# Mutations in an antibody Fv designed against YhbY

The target was YhbY, a bacterial RNA-binding protein involved in ribosome assembly.

Target sequence: MAELTGAQRKYLRGMAHYLKPVVQVGKNGLTDAVVESIDEALDIHELIKVRISDPGGQKRELSHEIADRTGSAWVGMVGFVLTLYRQQADPEKRTIELPG

Starting Fv: VH: EVKLEESGGGLVQPGGSMKLSCATSGFTSDIHFMDWVRQSPEKGLEWVAEIMMVGDDAATYYAESVKGRFTISRDDSKRRVYLQMNTLRAEDTGIYYCTGETLEIGGFDYWGQGTLVTVSA VL: DVVMTQTPLSLPVSLGNQASISCRSSQSFLGPFLMNFLHWYLQKPGQSPKLLIYKISNRYSGVPDRFSGSGSGTDFTLKISRVEAEDLGVYFCSQNLGDRVTFGSGTKLEIK

This is the structural model for those sequences.
């Protein structure tokens, strides 16, 4: 995934403001099943929120691991809610045009 | 075919409690959230509560009017979603629908037939 | 909280004519993408609501093409190009906004 510019990240944070989390990373952490759920949600919506249960105060490190394992861009995190972006590979299924 | 069927409604006095159940059947793997939505002549359709159906923890959300009084839960082994309603008020009267959401739609794809709850002295 | 205002509350229409139902969101600063979760439901007499239009303009499976949705910002419209007797019922708009869902008050379609 190409790295987002600051302007692109700000744009995506604005778009995401009212989105609800669609996946929760619970007490068992980042299991293969959770990764698969995030992957599917990114394919459908491109821009999603993930709620992280804090399993020992490592939420920021976990948030970057999530982005890495899903090949998605880390957009931002507010409290325990992570925002991720991944462009849909099929141009006809894309719903988001990034600035610049 | 997905089917949702509510049960557990009836007559209850103000301050009382009641537990609703929603049985799910059919191909439900695409359902990402399940919700309770209620309907009354005075307020129309009103969203009540939501539970996430995927992941190892059940994230829940509530309308402000029911927070602290209602609890949504699920039992995957029984293929059921529940709504425990405590400290019931007259304004909780209505038909309660169980609904299912898919990620692609982001709205209520599936609706049960509803169960009537009447809160009356 | 977001309030969804529907007009008219009652809509008498002759068979074969066009019907138009409006839904307005109280939240004036929402961007176009934030309003994408605007949906329409039809509740026929004696039935539960059923999804009709999702994400402003997409017809749900099995919905006839005489139904169309449009709009942006805070103003949204459902049109029925040629009303049939089976279209009788109450139409609701809804908006999914974060951890909340709100519905309009409903528009009762009445056949003259």
């Amino acid at each position: 995934m190409a790295e987002l510019t600051g302007a692109q990240r700000k744009y995506l944070r604005g778009m995401a403001h009212y989105l609800k989390p669609v996946v929760q990373v619970g007490k068992n952490g980042l299991t293969d099943a959770v990764v698969e759920s995030i992957d599917e949600a990114l394919d459908i919506h491109e821009l999603i929120k993930v709620r992280i249960s804090d399993p020992g105060g490592q939420k920021r490190e976990l948030s970057h691991e999530i982005a890495d394992r899903t090949g998605s861009a880390w957009v931002g995190m507010v409290g325990f809610v992570l925002t991720l972006y991944r462009q849909q590979a099929d141009p006809e299924k894309r719903t988001i045009e990034l600035p610049g | 075919e997905v089917k949702l069927e509510e049960s557990g409604g009836g007559l209850v006095q103000p301050g009382g409690s009641m537990k609703l159940s929603c049985a799910t059947s059919g191909f439900t793997s695409d359902i990402h959230f399940m919700d309770w939505v209620r309907q009354s002549p005075e307020k129309g359709l009103e969203w009540v509560a939501e539970i996430m159906m995927v992941g190892d923890d059940a994230a829940t959300y509530y309308a402000e009017s029911v927070k602290g009084r209602f609890t949504i839960s699920r039992d995957d082994s029984k293929r059921r979603v529940y709504l425990q309603m405590n400290t019931l008020r007259a304004e909780d009267t209505g038909i309660y629908y169980c609904t299912g959401e898919t990620l692609e739609i982001g709205g209520f794809d599936y609706w049960g037939q509803g169960t009537l709850v009447t809160v009356s002295a | 909280d977001v309030v969804m205002t529907q007009t008219p509350l009652s809509l008498p229409v002759s068979l074969g004519n066009q019907a138009s139902i409006s839904c307005r969101s109280s939240q004036s600063f929402l961007g176009p993408f934030l309003m994408n979760f605007l949906h329409w439901y039809l509740q026929k007499p004696g039935q539960s609501p059923k999804l009709l239009i999702y994400k402003i303009s997409n017809r749900y499976s099995g919905v006839p093409d005489r139904f169309s949705g449009s709009g942006s910002g805070t103003d949204f419209t459902l049109k029925i190009s040629r009303v049939e007797a089976e279209d009788l019922g109450v139409y609701f708009c809804s908006q999914n906004l974060g951890d909340r869902v709100t519905f309009g008050s409903g528009t009762k379609l009445e056949i003259k």

The site ran from Met15 through the Tyr18–Val22 loop and a short strand to the Gly26–Asn28 loop, and included a helix bearing Ile44 and His45. Numbering is sequential along each chain. Binder residues are marked heavy or light, and unmarked residues belong to the target.

All structures and outcomes here were predicted computationally, with no experimental check.

## Step 1: heavy Met52→Tyr, Glu104→Arg and Ile105→Val

In the starting Fv, heavy Met52 lay along Val22, Val23 and Gln24, heavy Glu104 grazed Ile44, and heavy Ile105 made no lasting contact. The variant came out behind in the prediction, so the start remained the working design. No reliable pose emerged. A rigid ring may have fitted the strand less well than flexible methionine, though that mutation was not isolated.

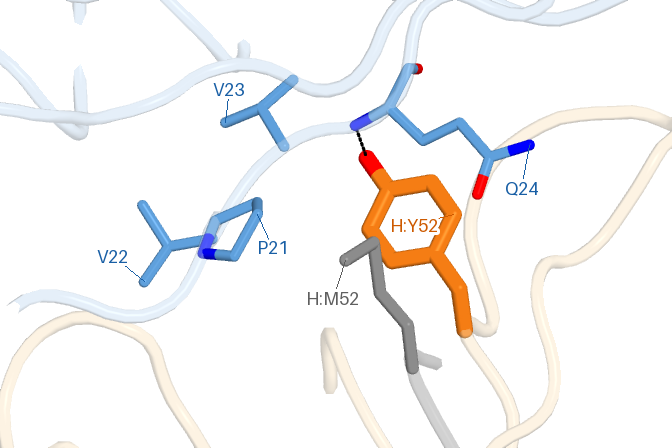
Heavy Met52→Tyr beside Pro21 to Gln24, with the old side chain gray, the new one orange and target residues blue. The close-ups each come from a single predicted structure, whose polar contacts are dashed; the discussion ignores those that don't recur across predictions.

## Step 2: heavy Glu104→Arg; light Pro32→Lys and Phe33→Lys

Light Phe33 rested on Met15, heavy Glu104 brushed Ile44, and light Pro32 had no regular partner. Predicted affinity fell, and the mutations were dropped. With the binding pose uncertain, no contacts could explain the loss.

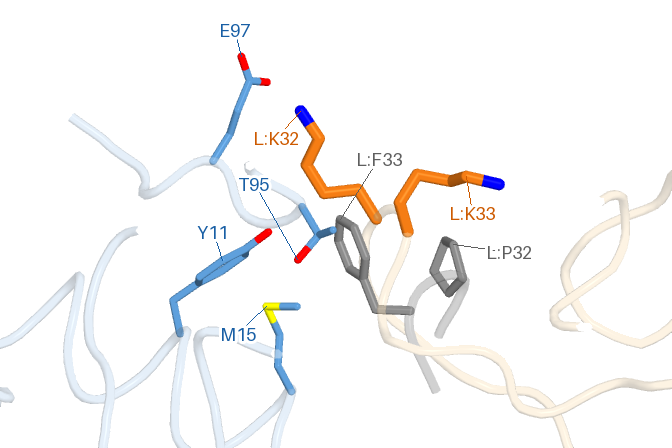
Light Pro32→Lys and Phe33→Lys, overlaid on the earlier pose near Tyr11, Met15, Thr95 and Glu97.

## Step 3: heavy Glu101→Ile and Glu104→Arg; light Phe33→Lys and Leu34→Tyr

Heavy Glu101 formed a salt bridge with Lys20, and light Phe33 packed on Met15. Heavy Glu104 only skimmed Ile44, as light Leu34 did Met15 and Tyr18. Together the mutations were predicted to stabilize the complex, and all entered the working design.

Heavy Ile101 made no steady contact, but heavy Arg104 packed on Ile44. Light Tyr34 settled against Thr95, which light Lys33 grazed, and light Met35 gained Leu19. The added packing may have outweighed the lost salt bridge. Heavy Arg104 and light Lys33 had also appeared in step 2, so their value probably depended on context.

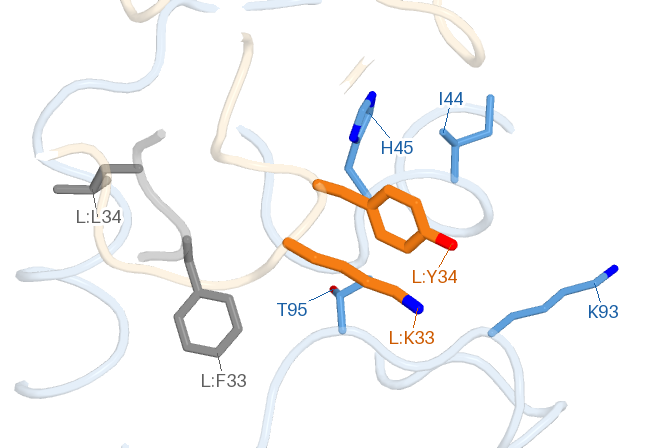
Light Leu34→Tyr and Phe33→Lys near Ile44, His45, Lys93 and Thr95, with the old binder overlaid on the new pose.

## Step 4: heavy Glu50→Arg; light Tyr34→Leu and Gly98→Asn

Heavy Glu50 paired with Lys20, light Tyr34 leaned on Thr95, and light Gly98 shared a backbone hydrogen bond with Tyr18. Predicted affinity fell sharply, and the set was discarded. The model could not place the variant reliably. Charge reversal was a likely contributor, since arginine would repel the lysine that glutamate had attracted.

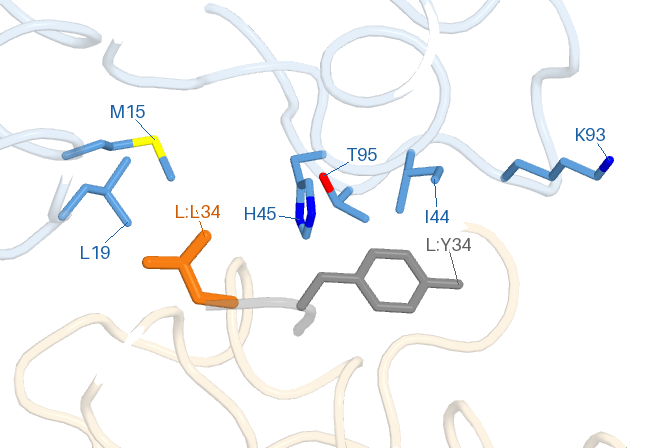
Light Tyr34→Leu, with Met15, Leu19, His45 and Thr95 among the target residues shown.

## Step 5: heavy Val54→Lys

Heavy Val54, in CDR-H2, barely reached Val22 and Ser37. This single mutation came out ahead in the prediction and was kept.

Heavy Lys54 packed on Val23 and Ser37, and both it and heavy Asp56 formed backbone-to-backbone hydrogen bonds with Gln24. Heavy Met52 gained Pro21, while heavy His32 lost its packing and hydrogen bond at Val22. The longer side chain, without valine's branch near the backbone, probably let the loop pair with the target strand.

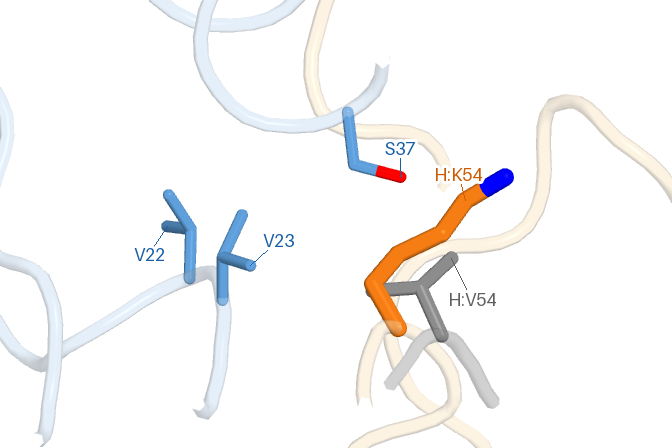
Heavy Val54→Lys beside Val22, Val23 and Ser37.

## Step 6: heavy Asp57→Gly; light Tyr34→Ile

Heavy Asp57 packed on Gly26 and hydrogen-bonded to the Lys27 backbone. Light Tyr34 now lay against Leu47, Thr95 and Ile96. Predicted affinity hardly moved, and the working design stood.

Heavy Gly57 merely brushed Gln24, but heavy Asp56 picked up bonds to the Lys27 and Asn28 backbone. Light Ile34 shifted to Leu19 and His45. The new contacts apparently offset those lost.

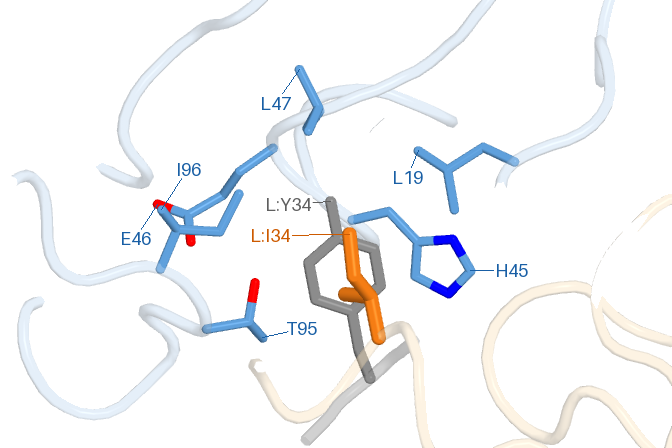
Light Tyr34→Ile among Leu19, His45, Leu47, Thr95 and Ile96.

## Step 7: light Pro32→Ile and Phe37→Trp

Light Pro32 had come to rest on Met15, and light Phe37 sat on Leu19. The variant finished about level in the prediction and was not adopted. Light Ile32 lost Met15, which light Tyr34 took up, and light Trp37 packed on His45. This looked like an even exchange of packing partners.

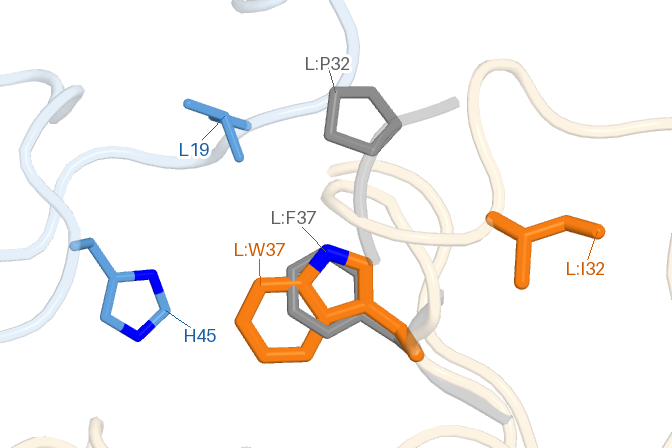
Light Pro32→Ile and Phe37→Trp with Leu19 and His45, the old binder overlaid on the new pose.

## Step 8: heavy Asp56→Gly and Asp57→Lys; light Phe37→Arg

Heavy Asp56 hydrogen-bonded to Gln24 and Asn28 and packed on Gly26 and Asn28. Heavy Asp57 held Gly26 and Lys27, and light Phe37 covered Leu19. The combination was predicted to destabilize the complex severely and was rejected.

No dependable pose was found. Removing both carboxylates probably cost hydrogen bonds to the target loop, and arginine would be a poor partner for nonpolar Leu19.

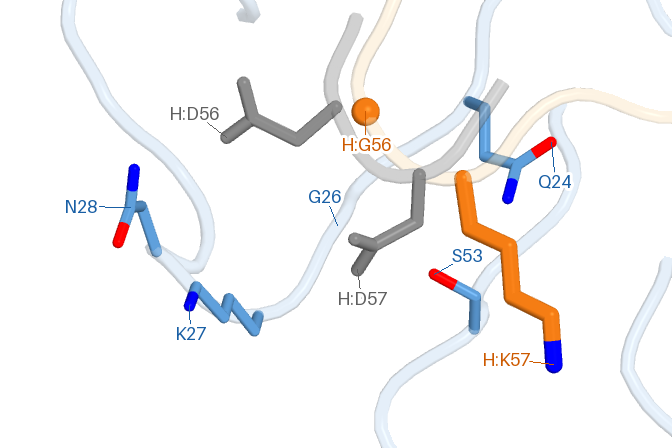
Heavy Asp56→Gly and Asp57→Lys near Gln24, Gly26, Lys27, Asn28 and Ser53.

## Step 9: heavy Lys54→Met and Asp56→Thr; light Gly98→Asp

Heavy Lys54 packed on Val23 and Ser37, heavy Asp56 gripped Gly26 and Asn28, and both bonded to the Gln24 backbone. Light Gly98 paired with the Tyr18 backbone. This variant came out far behind in the prediction and was set aside.

Its pose was unresolved. Threonine may have failed to replace aspartate's hydrogen bonding, or any side chain at light 98 may have crowded the target backbone, which would also fit step 4.

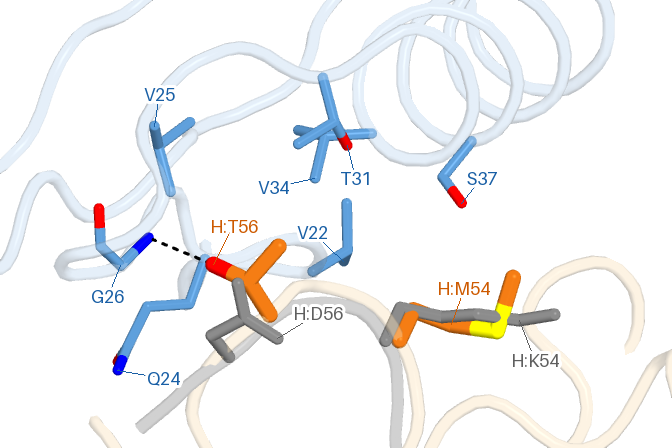
Heavy Lys54→Met and Asp56→Thr near Val22, Gln24, Gly26 and Ser37.

## Step 10: heavy Phe33→Trp and Leu103→Gln; light Tyr34→Ser and Lys55→Thr

Heavy Phe33 packed on Lys20 and Val22. Heavy Leu103 nestled among Val22, Ala41, Ile44 and His45, its backbone bonded to His45. Light Tyr34 covered Leu47, Thr95 and Ile96, and light Lys55 grazed His45. Predicted affinity fell steeply, and nothing was retained.

Heavy Trp33 kept its packing and added a bond to the Pro21 backbone. Heavy Gln103 still touched Val22 and bonded to His45, but lost Ala41 and Ile44. Neither light Ser34 nor light Thr55 held a contact. Lost nonpolar packing seemed the likeliest cause.

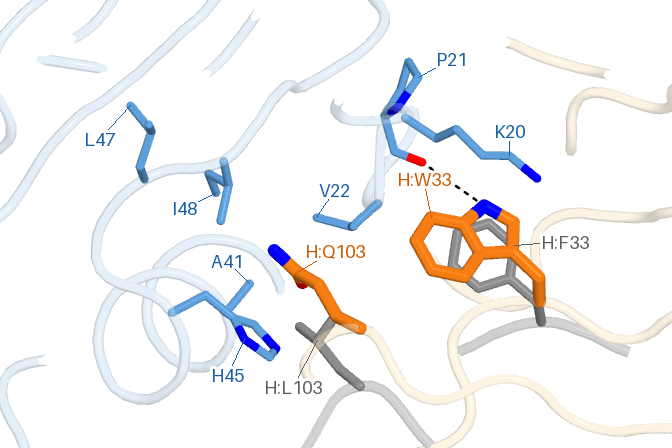
Heavy Leu103→Gln and Phe33→Trp with Lys20, Pro21, Val22, Ala41 and His45.

## Step 11: heavy Gly106→Asp; light Lys33→Phe and Tyr34→Leu

Neither heavy Gly106 nor light Lys33 had a steady partner, while light Tyr34 lay on Leu47, Thr95 and Ile96. Predicted affinity rose, making this the working design.

Heavy Asp106 hydrogen-bonded to His45, a natural partner for a carboxylate. Light Phe33 packed on Met15 and Ile96, and light Leu34 only skimmed Thr95 and Ile96. Both light positions had regained their starting residues, and either the new bond or the restored ring could have supplied the gain.

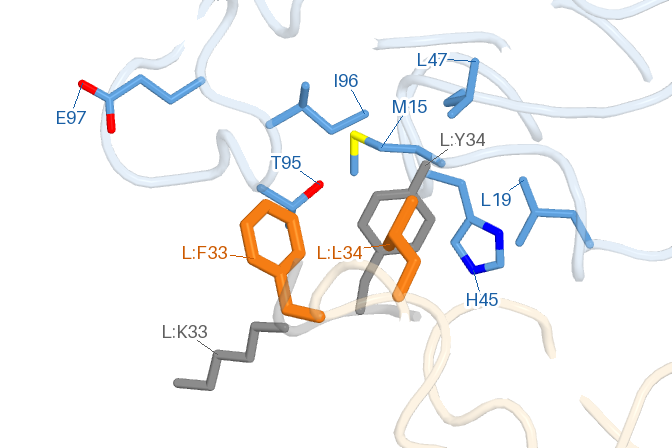
Light Lys33→Phe and Tyr34→Leu among Met15, Leu19, Leu47, Thr95 and Ile96.

## Step 12: heavy His32→Leu and Ala58→Pro; light Asp99→Glu

Heavy His32 was by now only brushing Val22 and Glu40. Heavy Ala58 made no lasting contact, and light Asp99 grazed Lys20. The mutations were predicted to stabilize the complex and were carried forward.

Heavy Leu32 packed on Val22, while heavy Leu103 exchanged Val22 for Glu40. Heavy Pro58 just reached Gln24, and light Glu99 stayed marginal at Lys20. Heavy Asp56 gained bonds to the Gly26 and Lys27 backbone. Leucine plausibly suited the nonpolar valine, and proline may have stiffened CDR-H2.

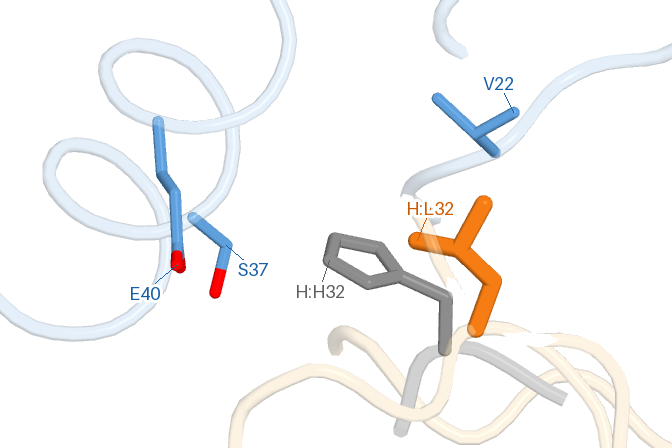
Heavy His32→Leu beside Val22, Ser37 and Glu40.

## Step 13: heavy Asp57→Gln; light Phe33→Lys

Heavy Asp57 packed on Gly26 and Lys27 and bonded to the Lys27 backbone. Light Phe33 touched Met15, Leu19, Leu47 and Ile96. The pair came out ahead in the prediction and joined the working design.

Heavy Gln57 preserved the aspartate's contacts. Light Lys33 gave up Leu19 and Leu47 but kept Met15 and Ile96 and bonded to the His45 backbone. Lysine can pack with its stem while donating a hydrogen bond, which may have helped here, although it had lacked steady contacts before step 11.

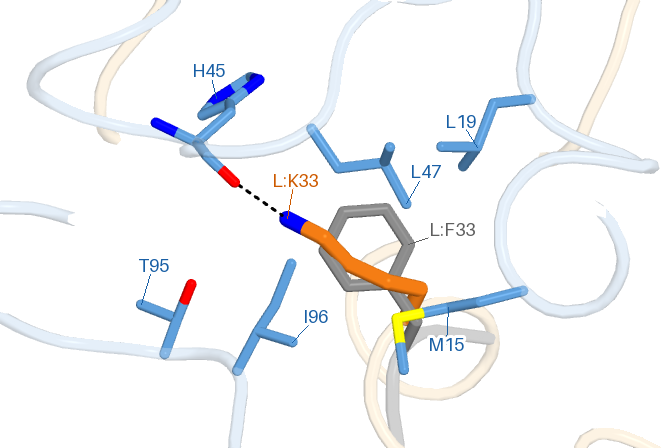
Light Phe33→Lys among Met15, Leu19, His45, Leu47 and Ile96.

## Step 14: heavy Pro58→Arg; light Glu99→Lys

Heavy Pro58 lightly touched Gln24, as light Glu99 did Lys20. A large fall in predicted affinity followed, and both mutations were dropped. No trustworthy pose remained. Positive charge beside Lys20, or a loosened CDR-H2, might explain why such marginal contacts mattered.

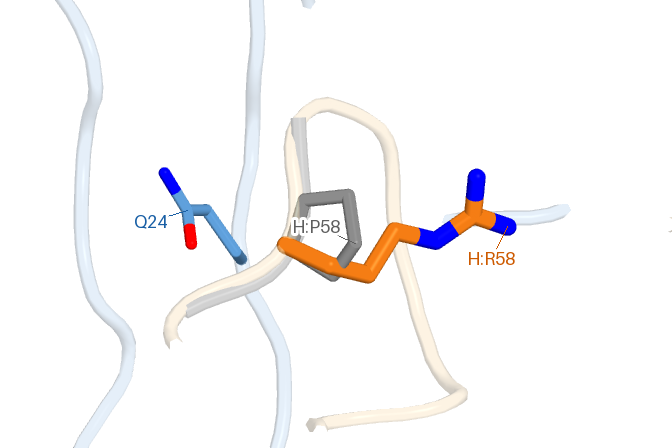
Heavy Pro58→Arg next to Gln24.

## Step 15: heavy Phe33→Trp and Met52→Thr

Heavy Phe33 rested on Lys20 and Val22, and heavy Met52 spanned Pro21 to Gln24. The pair was predicted to destabilize the complex greatly and was not kept. The pose was again uncertain. Threonine was probably too short to cover the strand, though heavy Trp33, also present in step 10, could have contributed.

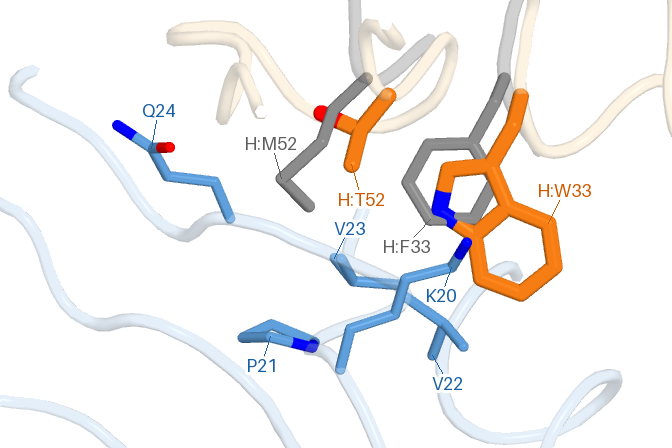
Heavy Phe33→Trp and Met52→Thr along Lys20 to Gln24.

## Step 16: heavy Lys54→His; light Leu97→Ile

Heavy Lys54 packed on Val23 and Ser37 and paired with the Gln24 backbone, while light Leu97 lay on Tyr18. The variant came out far behind in the prediction, leaving the working design unchanged.

Both replacements kept those contacts, and heavy His54 added a bond to Ser37. Heavy Gln57 traded its Gly26 packing for a backbone bond to Gln24. The contacts did not explain so large a loss.

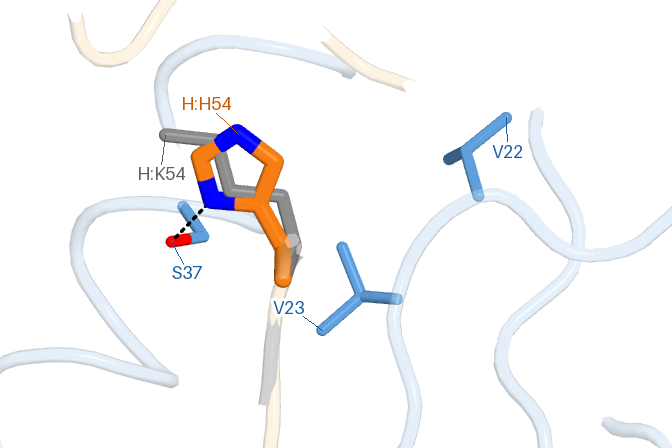
Heavy Lys54→His beside Val22, Val23 and Ser37.

## The final design

The best design was the one from step 13, built on steps 3, 5, 11 and 12. It had a confidently modelled interface and finished far ahead of the start in the prediction.

Final Fv: VH: EVKLEESGGGLVQPGGSMKLSCATSGFTSDILFMDWVRQSPEKGLEWVAEIMMKGDQPATYYAESVKGRFTISRDDSKRRVYLQMNTLRAEDTGIYYCTGITLRIDGFDYWGQGTLVTVSA VL: DVVMTQTPLSLPVSLGNQASISCRSSQSFLGPKLMNFLHWYLQKPGQSPKLLIYKISNRYSGVPDRFSGSGSGTDFTLKISRVEAEDLGVYFCSQNLGERVTFGSGTKLEIK

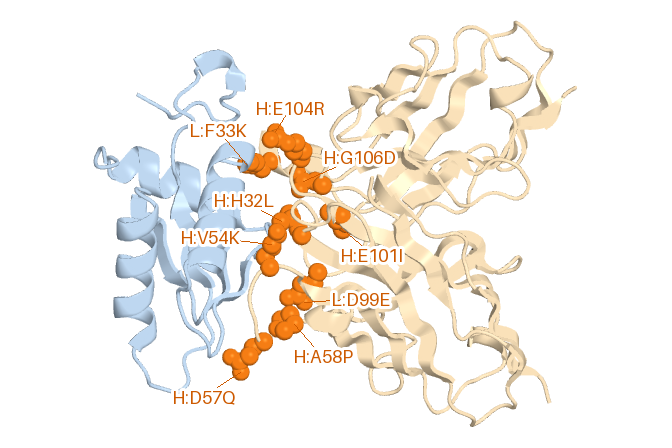
The final complex, with the target pale blue, the binder pale orange and side chains that differ from the start as orange spheres.

## What the predictions favored

Along Lys20 to Gln24, the predictions favored nonpolar cover from heavy Leu32, Phe33 and Met52, with heavy Glu50 as the salt-bridge partner of Lys20. Long, unbranched heavy Lys54 suited Val23 and Ser37, and was the only gain isolated by a single mutation. The Gly26–Asn28 loop took hydrogen bonds from polar heavy Asp56 and Gln57.

On the helix, the favored arrangement set aliphatic heavy Leu103 against Ala41 and Ile44, heavy Arg104 on Ile44, and acidic heavy Asp106 at His45. Light Lys33 bridged Met15, Ile96 and the His45 backbone. Nonpolar light Leu34 and Leu97 covered Tyr18, light Phe37 covered Leu19, and small light Gly98 ended with its backbone bonded to Lys20.

The predictions disfavored variants with positive charge near Lys20, a polar residue at heavy 103, tryptophan at heavy 33, or replacements for heavy Met52, Lys54, Asp56 or light Gly98. Each of these came with other mutations, so they remained cautions rather than established causes.